An arginine on a loop of the target, a peptidoglycan-binding domain-containing protein from Streptomyces, lay where the heavy and light chains of an antibody Fv met. Nothing was tested at the bench: all structures and effects on binding came from computation.

Target sequence: MNTGLGPAGSVDDAPVLARGDRGNNVLDLQRRLRTAGIGTAPLDGVYGQPTEAAVQNYQALRGIRTDPSGVYGPDTRAVLEAET

Starting Fv: VH: DVQLQESGPSLVKPSQTLSLTCSVTGDSVTSGYLSWIRKFPGNRLEYMGYVNYDGDTVYNPSLKSRISITRDTSKNQYYLDLNSVTTEDTATYYCANESTGYWGQGTLVTVSA VL: DIVLTQSPATLSVTPGNSVSLSCRASQSVVLILHWYQQKSHESPRLLIKYALLRHSGIPSRFRGRGRGTRFRLSINSVETEDFGMYFCQQTYSDSSTFGGGTKLEIK

Predicted starting complex, target first:
Amino acid sequence: MNTGLGPAGSVDDAPVLARGDRGNNVLDLQRRLRTAGIGTAPLDGVYGQPTEAAVQNYQALRGIRTDPSGVYGPDTRAVLEAET
Amino acid sequence: DVQLQESGPSLVKPSQTLSLTCSVTGDSVTSGYLSWIRKFPGNRLEYMGYVNYDGDTVYNPSLKSRISITRDTSKNQYYLDLNSVTTEDTATYYCANESTGYWGQGTLVTVSA
Amino acid sequence: DIVLTQSPATLSVTPGNSVSLSCRASQSVVLILHWYQQKSHESPRLLIKYALLRHSGIPSRFRGRGRGTRFRLSINSVETEDFGMYFCQQTYSDSSTFGGGTKLEIK
């Protein structure tokens, strides 16, 4: 059991999604990106180049500088989920 | 692990160019957003600008005619040049990695005749 | 530019009591507002990112709230190590800005 929670972390860190991932987690991301105004996000459940570009665009739009560019990390997830 | 260290002159004369170096260890200067921030006497912080992972820069509009941020990936360093300084540029200058939230220790630069 | 206005400028508190610091943005920054602590002769220390998320290693007595234009940093049961300057920063716009700071001092 991970008891070393940081102030902004959680016990069950949500998975980082990146180029090459696929499945329902990616599809959920893609839907949220569209809701947040990234209309170019695909809806195919595949984290290919178009999804990577869409995450990169979202990060730029929201000034998210703390996750790698094009990677759906914990900070990008927290901001995206909070507004969708 | 990741460390940032400012270096450069502590005293610069008016009208000269202030040039500072940030040396980065434990990470690459190409992996995020690397910025310069200064703190004036009286504890006011001013964001000066960044260079990002692609080498693109964004500058504070109030400094845009005078500022340049560059990097040297082979030395893993990035630089601040601030032209035509006046005594109003006296401040503690910090380099910072915005991706990690960590800042260097800061270097005081005094602009004086 | 997005102007951040922090209030109060100075806040005096007896250790053990709780405080709330305010940061108001001149236009919406959604959630893209961060809080820093700076003690004398130290570099700024990131406390809260994206309005709500504690940075790694920050005690749970620090909590952020808000969205849009109005943000607060709460410190429950202030400890002697908490005294110093607190700044908010927005990174919503490409050229970031900082608030003017709140000095937290012992009463």
């Amino acid at each position: 059991m991970n008891t070393g929670l940081g102030p902004a972390g959680s016990v069950d860190d949500a998975p980082v999604l990146a180029r090459g991932d696929r499945g329902n987690n990616v599809l959920d991301l893609q839907r949220r990106l569209r809701t947040a105004g990234i209309g170019t996000a695909p809806l195919d459940g595949v984290y290919g180049q178009p999804t990577e570009a869409a995450v990169q665009n979202y990060q730029a739009l929201r000034g998210i500088r703390t996750d790698p560019s094009g990677v759906y990390g914990p900070d990008t997830r927290a901001v995206l989920e909070a507004e969708t | 692990d990741v460390q940032l260290q400012e270096s450069g002159p502590s005293l610069v004369k008016p009208s000269q160019t202030l040039s500072l170096t940030c040396s980065v260890t434990g990470d690459s200067v190409t992996s995020g957003y690397l910025s310069w921030i200064r703190k004036f006497p009286g504890n006011r912080l001013e964001y000066m600008g960044y260079v990002n992972y692609d080498g693109d820069t964004v500058y504070n509009p109030s400094l845009k005619s005078r500022i340049s941020i560059t990097r040297d990936t082979s030395k893993n360093q990035y630089y601040l040049d601030l032209n035509s300084v006046t005594t109003e540029d006296t401040a503690t200058y910090y380099c910072a990695n915005e991706s990690t939230g960590y800042w260097g220790q800061g270097t005081l630069v005094t602009v004086s005749a | 530019d997005i102007v951040l206005t922090q209030s109060p400028a100075t806040l005096s508190v007896t250790p053990g009591n709780s405080v709330s610091l305010s940061c108001r943005a001149s236009q919406s920054v959604v959630l893209i507002l961060h809080w820093y602590q700076q003690k004398s002769h130290e570099s700024p220390r990131l406390l809260i990112k994206y309005a709500l998320l504690r940075h790694s290693g920050i005690p749970s007595r620090f909590r952020g709230r808000g969205r849009g234009t109005r943000f607060r940093l709460s410190i429950n049961s202030v400890e002697t190590e908490d005294f110093g300057m607190y700044f908010c920063q927005q990174t919503y716009s490409d050229s970031s800005t900082f608030g003017g700071g709140t000095k937290l001092e012992i009463k």

Residues were numbered sequentially along each chain, not by an antibody scheme. The arginine, target Arg65, was ringed by heavy Tyr33, Tyr47, Tyr50, Glu98 and Ser99. The light chain reached the same loop and the helical residues nearby, including target Arg62, Asp75 and Val79.

The first trial made the replacement heavy Asp54→Asn in CDR-H2, where the aspartate had no steady target contact. The binder bearing it was predicted to perform like the running best, then the starting design, and was not kept. Asparagine also made no steady contact, so the lost charge probably mattered little.

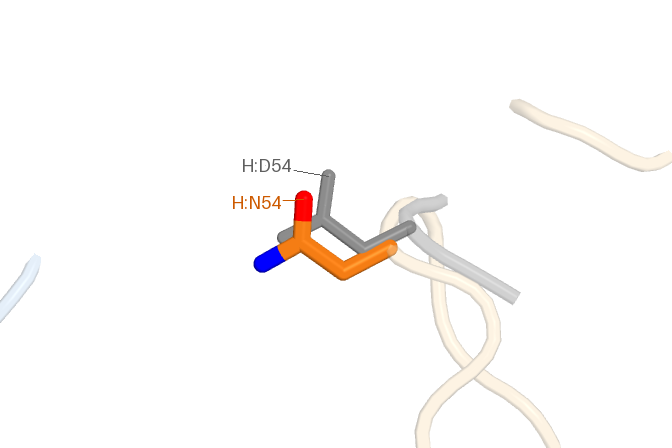
Heavy Asp54→Asn, with no target residue near enough to draw; close-ups show the old side chain in gray, the new in orange and target residues in blue. In every panel, a dashed line is a polar contact in that particular model; some don't hold up in repeat predictions, and the text doesn't count them.

Light Ile32→Lys changed a CDR-L1 residue that packed against target Arg62 and Val79. The predicted verdict on binding was strongly unfavorable, and isoleucine stayed. The variant could not be placed on the target with confidence. A long, positively charged side chain may have been ill suited to a spot between an arginine and a valine.

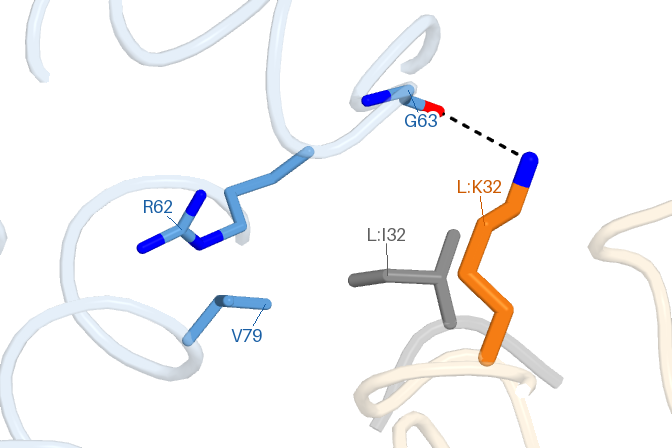
Light Ile32→Lys with target Arg62, Gly63 and Val79.

Light His55→Glu, in CDR-L2, replaced a residue with no lasting hold on the target. Modelled binding held steady, and the running best stood. Glutamate found no regular partner either, which likely explained the indifference to its charge.

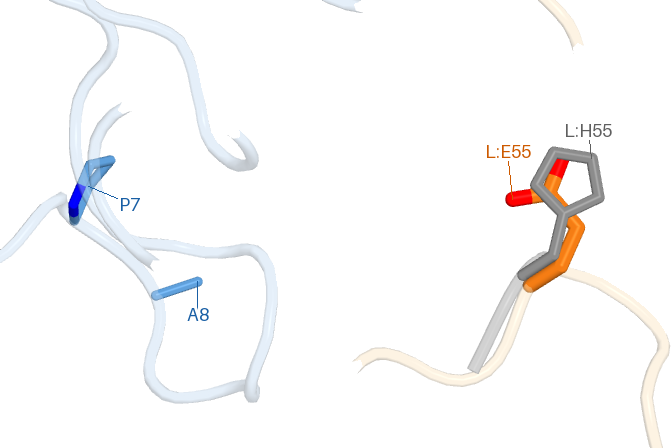
Light His55→Glu with target Pro7 and Ala8.

Heavy Tyr33→Asn exchanged a CDR-H1 ring that lay against target Arg65. With asparagine included, the binder was expected to underperform the running best, so tyrosine remained. No reliable pose emerged. Aromatic rings pair well with arginine's flat, charged end, and a short amide presumably could not supply that surface.

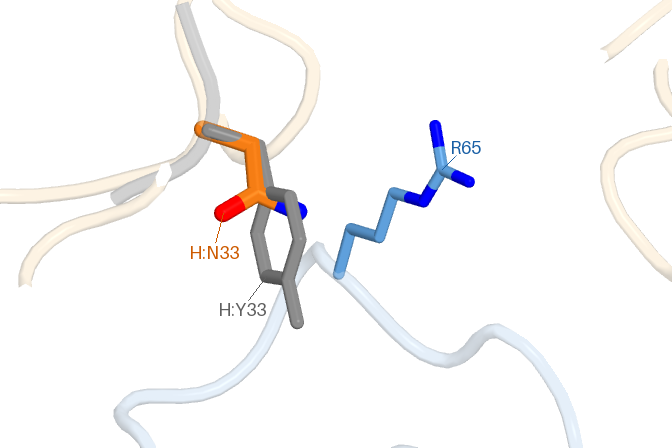
Heavy Tyr33→Asn, laid onto the earlier design's pose, with target Arg65.

Heavy Glu98→Ile altered the CDR-H3 residue that packed against target Arg65 and formed a salt bridge with it. The binder bearing isoleucine was predicted to fall far below the running best and was dropped. Its position on the target was uncertain, but the likely cost was leaving an enclosed arginine without its countercharge.

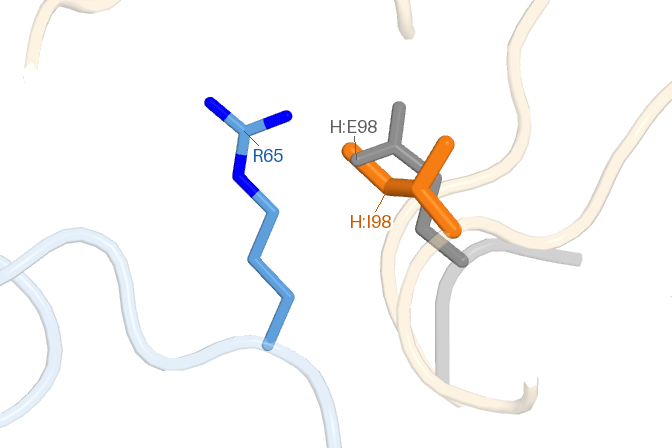
Heavy Glu98→Ile, laid onto the earlier design's pose, with target Arg65.

Light Tyr92→Leu replaced a CDR-L3 ring that only grazed target Leu61 and Arg62. The computed verdict was favorable, and the variant became the running best. Leucine packed against Arg62. The smaller, branched side chain probably settled along the arginine's hydrocarbon stem more easily than the ring had.

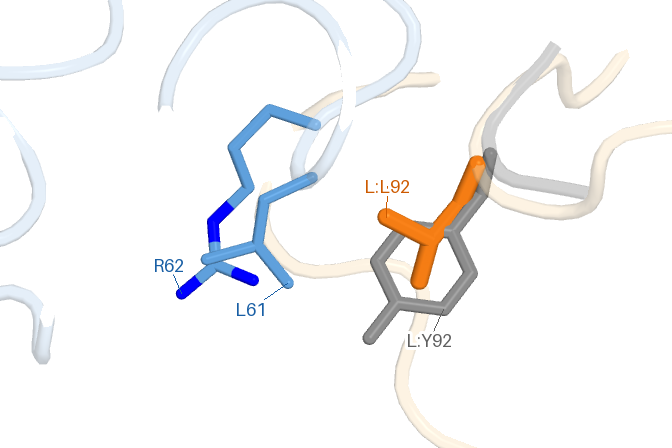
Light Tyr92→Leu with target Leu61 and Arg62.

Light Val30→Phe came next, at a CDR-L1 position that just brushed target Arg62 and Glu83. Predicted binding improved over the running best, and phenylalanine was carried forward alongside light Leu92. The ring packed against target Arg62, Val79, Ala82 and Glu83, apparently covering helical surface that valine had been too short to reach.

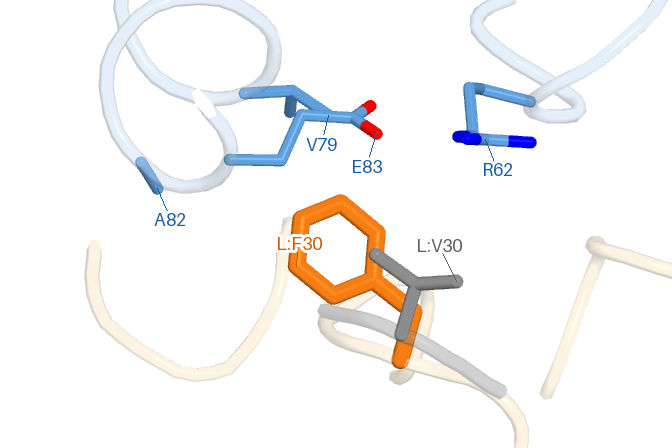
Light Val30→Phe with target Arg62, Val79, Ala82 and Glu83.

Light Arg54→Pro changed a CDR-L2 residue that made no consistent contact with the target. With proline included, the binder was expected to track the running best closely, and the replacement was not adopted. Proline stayed out of the interface too, and the loop seemed to tolerate its rigidity.

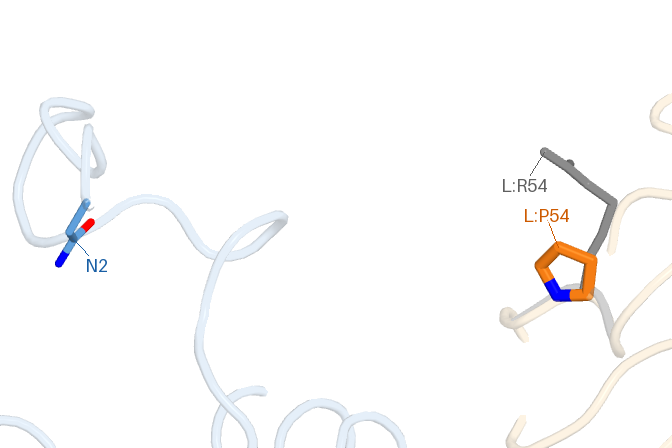
Light Arg54→Pro with target Asn2.

Heavy Tyr50→Phe removed the hydroxyl from a CDR-H2 ring resting on target Arg65. The binder bearing phenylalanine performed like the running best in the prediction, so tyrosine was retained. The new ring still packed on Arg65, suggesting that the hydroxyl added little.

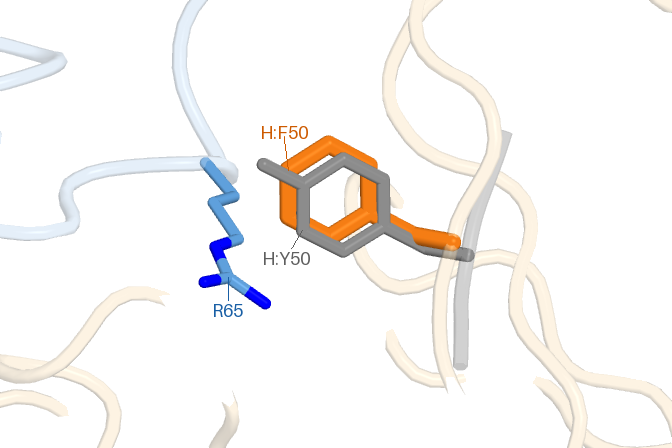
Heavy Tyr50→Phe with target Arg65.

Light Ile32→Val shortened by one carbon the side chain lying against target Arg62 and Val79. The predicted verdict was strongly unfavorable, and the running best was unchanged. Valine kept Arg62 but lost Val79, and light Phe30 lost its packing on target Ala82. Light Tyr50 gave up a hydrogen bond to target Thr66 while gaining one to the backbone of target Gly63. Valine may have loosened the packing without offering a polar interaction of its own, although the penalty was large for so small a change.

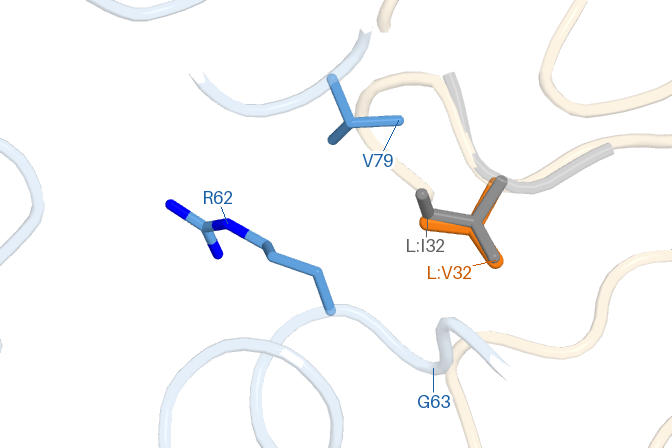
Light Ile32→Val with target Arg62, Gly63 and Val79.

Light Leu53→Ile reshaped a CDR-L2 side chain that packed on target Ala78. Computed binding held steady, and leucine stayed. Isoleucine only skimmed target Asp75 and Ala78, so close packing at this spot appeared to contribute little.

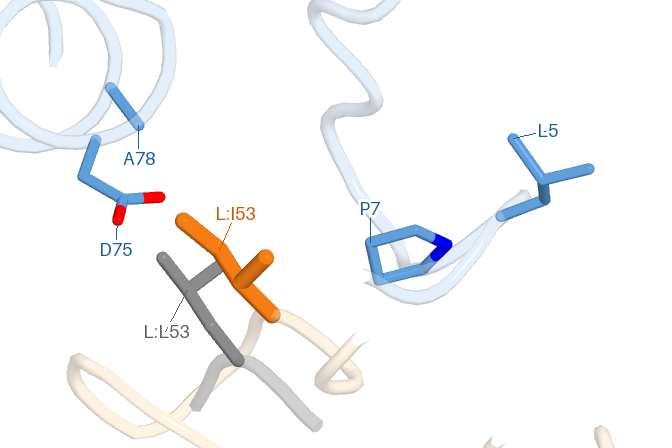
Light Leu53→Ile with target Leu5, Pro7, Asp75 and Ala78.

Heavy Tyr53→Ser replaced a CDR-H2 residue that both packed against target Ser69 and hydrogen-bonded to it. With serine included, the binder was expected to underperform the running best, and it was set aside. Serine made no steady contact. It still offered a hydroxyl, but probably lacked the reach that the ring had provided.

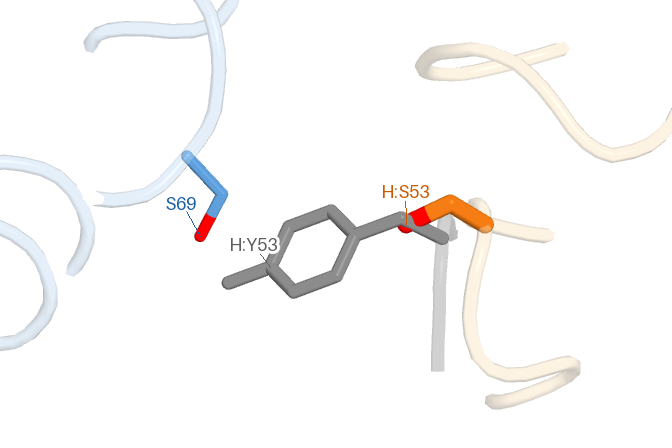
Heavy Tyr53→Ser with target Ser69.

Light Ile32→Ser put a small polar residue where isoleucine packed on target Arg62 and Val79. The binder bearing it was predicted to outperform the running best and took its place. Serine hydrogen-bonded to the backbone of Arg62. Light Leu31 picked up Val79, and light Tyr50 gained a bond to the backbone of target Gly63, while light Phe30 lost its packing on target Val79, Ala82 and Glu83.

The Gly63 bond had also appeared with valine, so it could hardly explain the gain alone. The position seemed to accept either isoleucine's fuller packing or a compact hydrogen-bonding group, and neither valine nor the long, charged lysine supplied these.

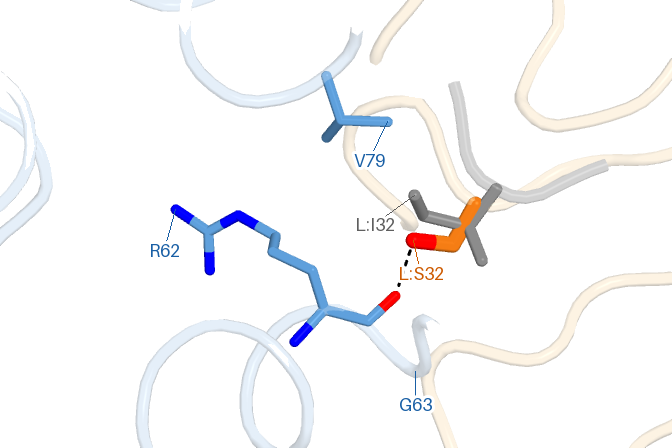
Light Ile32→Ser with target Arg62, Gly63 and Val79.

Heavy Asp54→Asn was tried again on the updated design, where the aspartate still had no steady target contact. The computed verdict was neutral, and aspartate remained. Asparagine again found no partner, consistent with a position outside the interface.

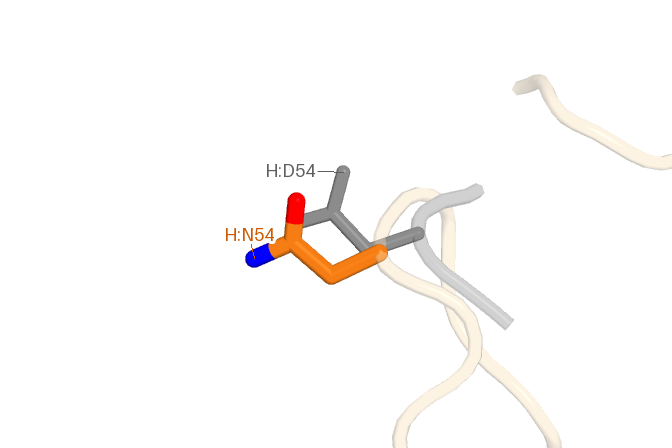
Heavy Asp54→Asn, with no target residue close enough to be shown.

Light Tyr50→Arg changed a CDR-L2 residue that hydrogen-bonded to the backbone of target Gly63 and Arg65 and packed against target Ile64, Thr66, Asp75 and Val79. Predicted binding deteriorated sharply versus the running best, and the variant was discarded. It yielded no trustworthy pose. Although arginine could in principle have paired with Asp75, a flexible, charged chain was probably a poor substitute for a ring on this partly nonpolar surface.

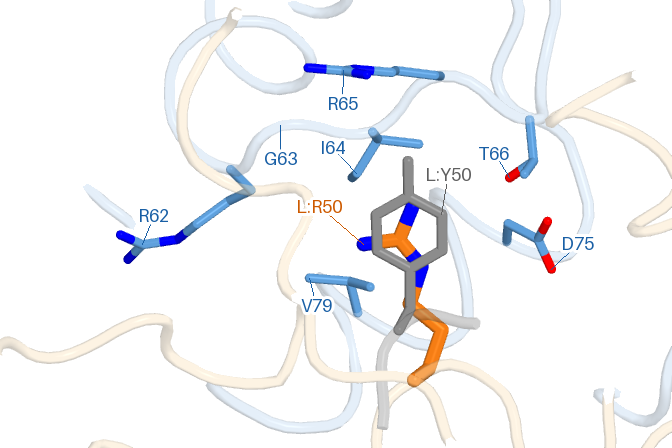
Light Tyr50→Arg with target Arg62, Gly63, Ile64, Arg65, Thr66, Asp75 and Val79.

Light Tyr50→Ser exchanged the same ring, with its packing and its bonds to the target backbone, for a short hydroxyl-bearing side chain. With serine included, the binder was expected to trail the running best by a wide margin, so tyrosine stayed. Serine made only glancing contact with target Val79, and light Ser93 lost its backbone hydrogen bond to target Arg65. Light Phe30 regained target Val79 and Glu83, and light Lys49 packed on target Thr66, but these evidently did not compensate. Both replacements suggested a need for the ring, which filled the space and held its hydroxyl near the loop.

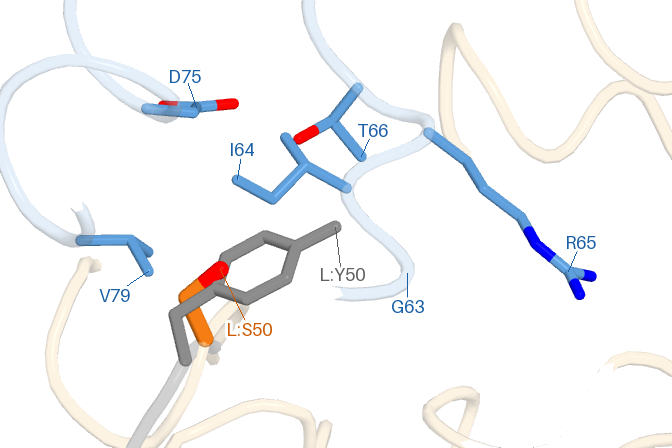
Light Tyr50→Ser with target Gly63, Ile64, Arg65, Thr66, Asp75 and Val79.

Light Ser93→Ala removed a hydroxyl from a CDR-L3 residue whose backbone hydrogen-bonded to target Arg65. The binder bearing alanine was predicted to perform like the running best and was not taken forward. The bond persisted, as was reasonable for an interaction made by the main chain.

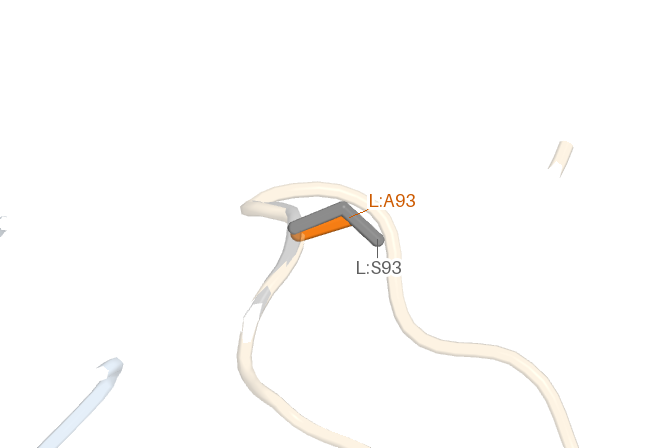
Light Ser93→Ala, with no target residue near enough to draw.

The best design overall carried light Val30→Phe, Ile32→Ser and Tyr92→Leu, with the heavy chain unchanged. It was predicted to bind far better than the starting design, through a confidently modelled interface.

Final Fv: VH: DVQLQESGPSLVKPSQTLSLTCSVTGDSVTSGYLSWIRKFPGNRLEYMGYVNYDGDTVYNPSLKSRISITRDTSKNQYYLDLNSVTTEDTATYYCANESTGYWGQGTLVTVSA VL: DIVLTQSPATLSVTPGNSVSLSCRASQSVFLSLHWYQQKSHESPRLLIKYALLRHSGIPSRFRGRGRGTRFRLSINSVETEDFGMYFCQQTLSDSSTFGGGTKLEIK

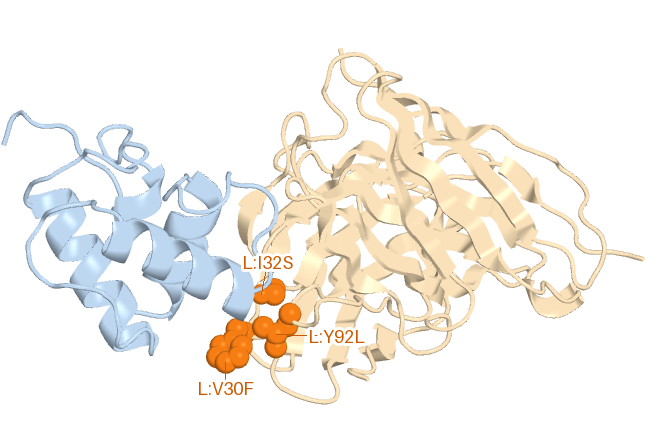
The whole final complex, with the target in pale blue, the binder in pale orange and the side chains that differ from the start as orange spheres.

Taken together, the predictions favored enclosing target Arg65 with an acidic side chain at heavy 98 and aromatic rings at heavy 33 and 50, the latter working as either tyrosine or phenylalanine. They favored tyrosine at light 50, bridging the target's loop and the helix bearing Asp75 and Val79, and tyrosine at heavy 53 to reach target Ser69. Around target Arg62, they preferred phenylalanine at light 30, leucine at light 92 and a small hydrogen-bonding serine at light 32. The salt bridge from light Lys49 to target Asp75 was present in both the starting and final designs, but its worth was never tested.

The replacements tried at heavy 54 and light 53, 54, 55 and 93 made little predicted difference. The changes to avoid, by these predictions, were removing the countercharge to target Arg65, trading the rings at heavy 33, heavy 53 or light 50 for short polar side chains, placing a long positive residue at light 32 or 50, and trimming light 32 to valine, which gave up packing without adding a hydrogen bond of its own.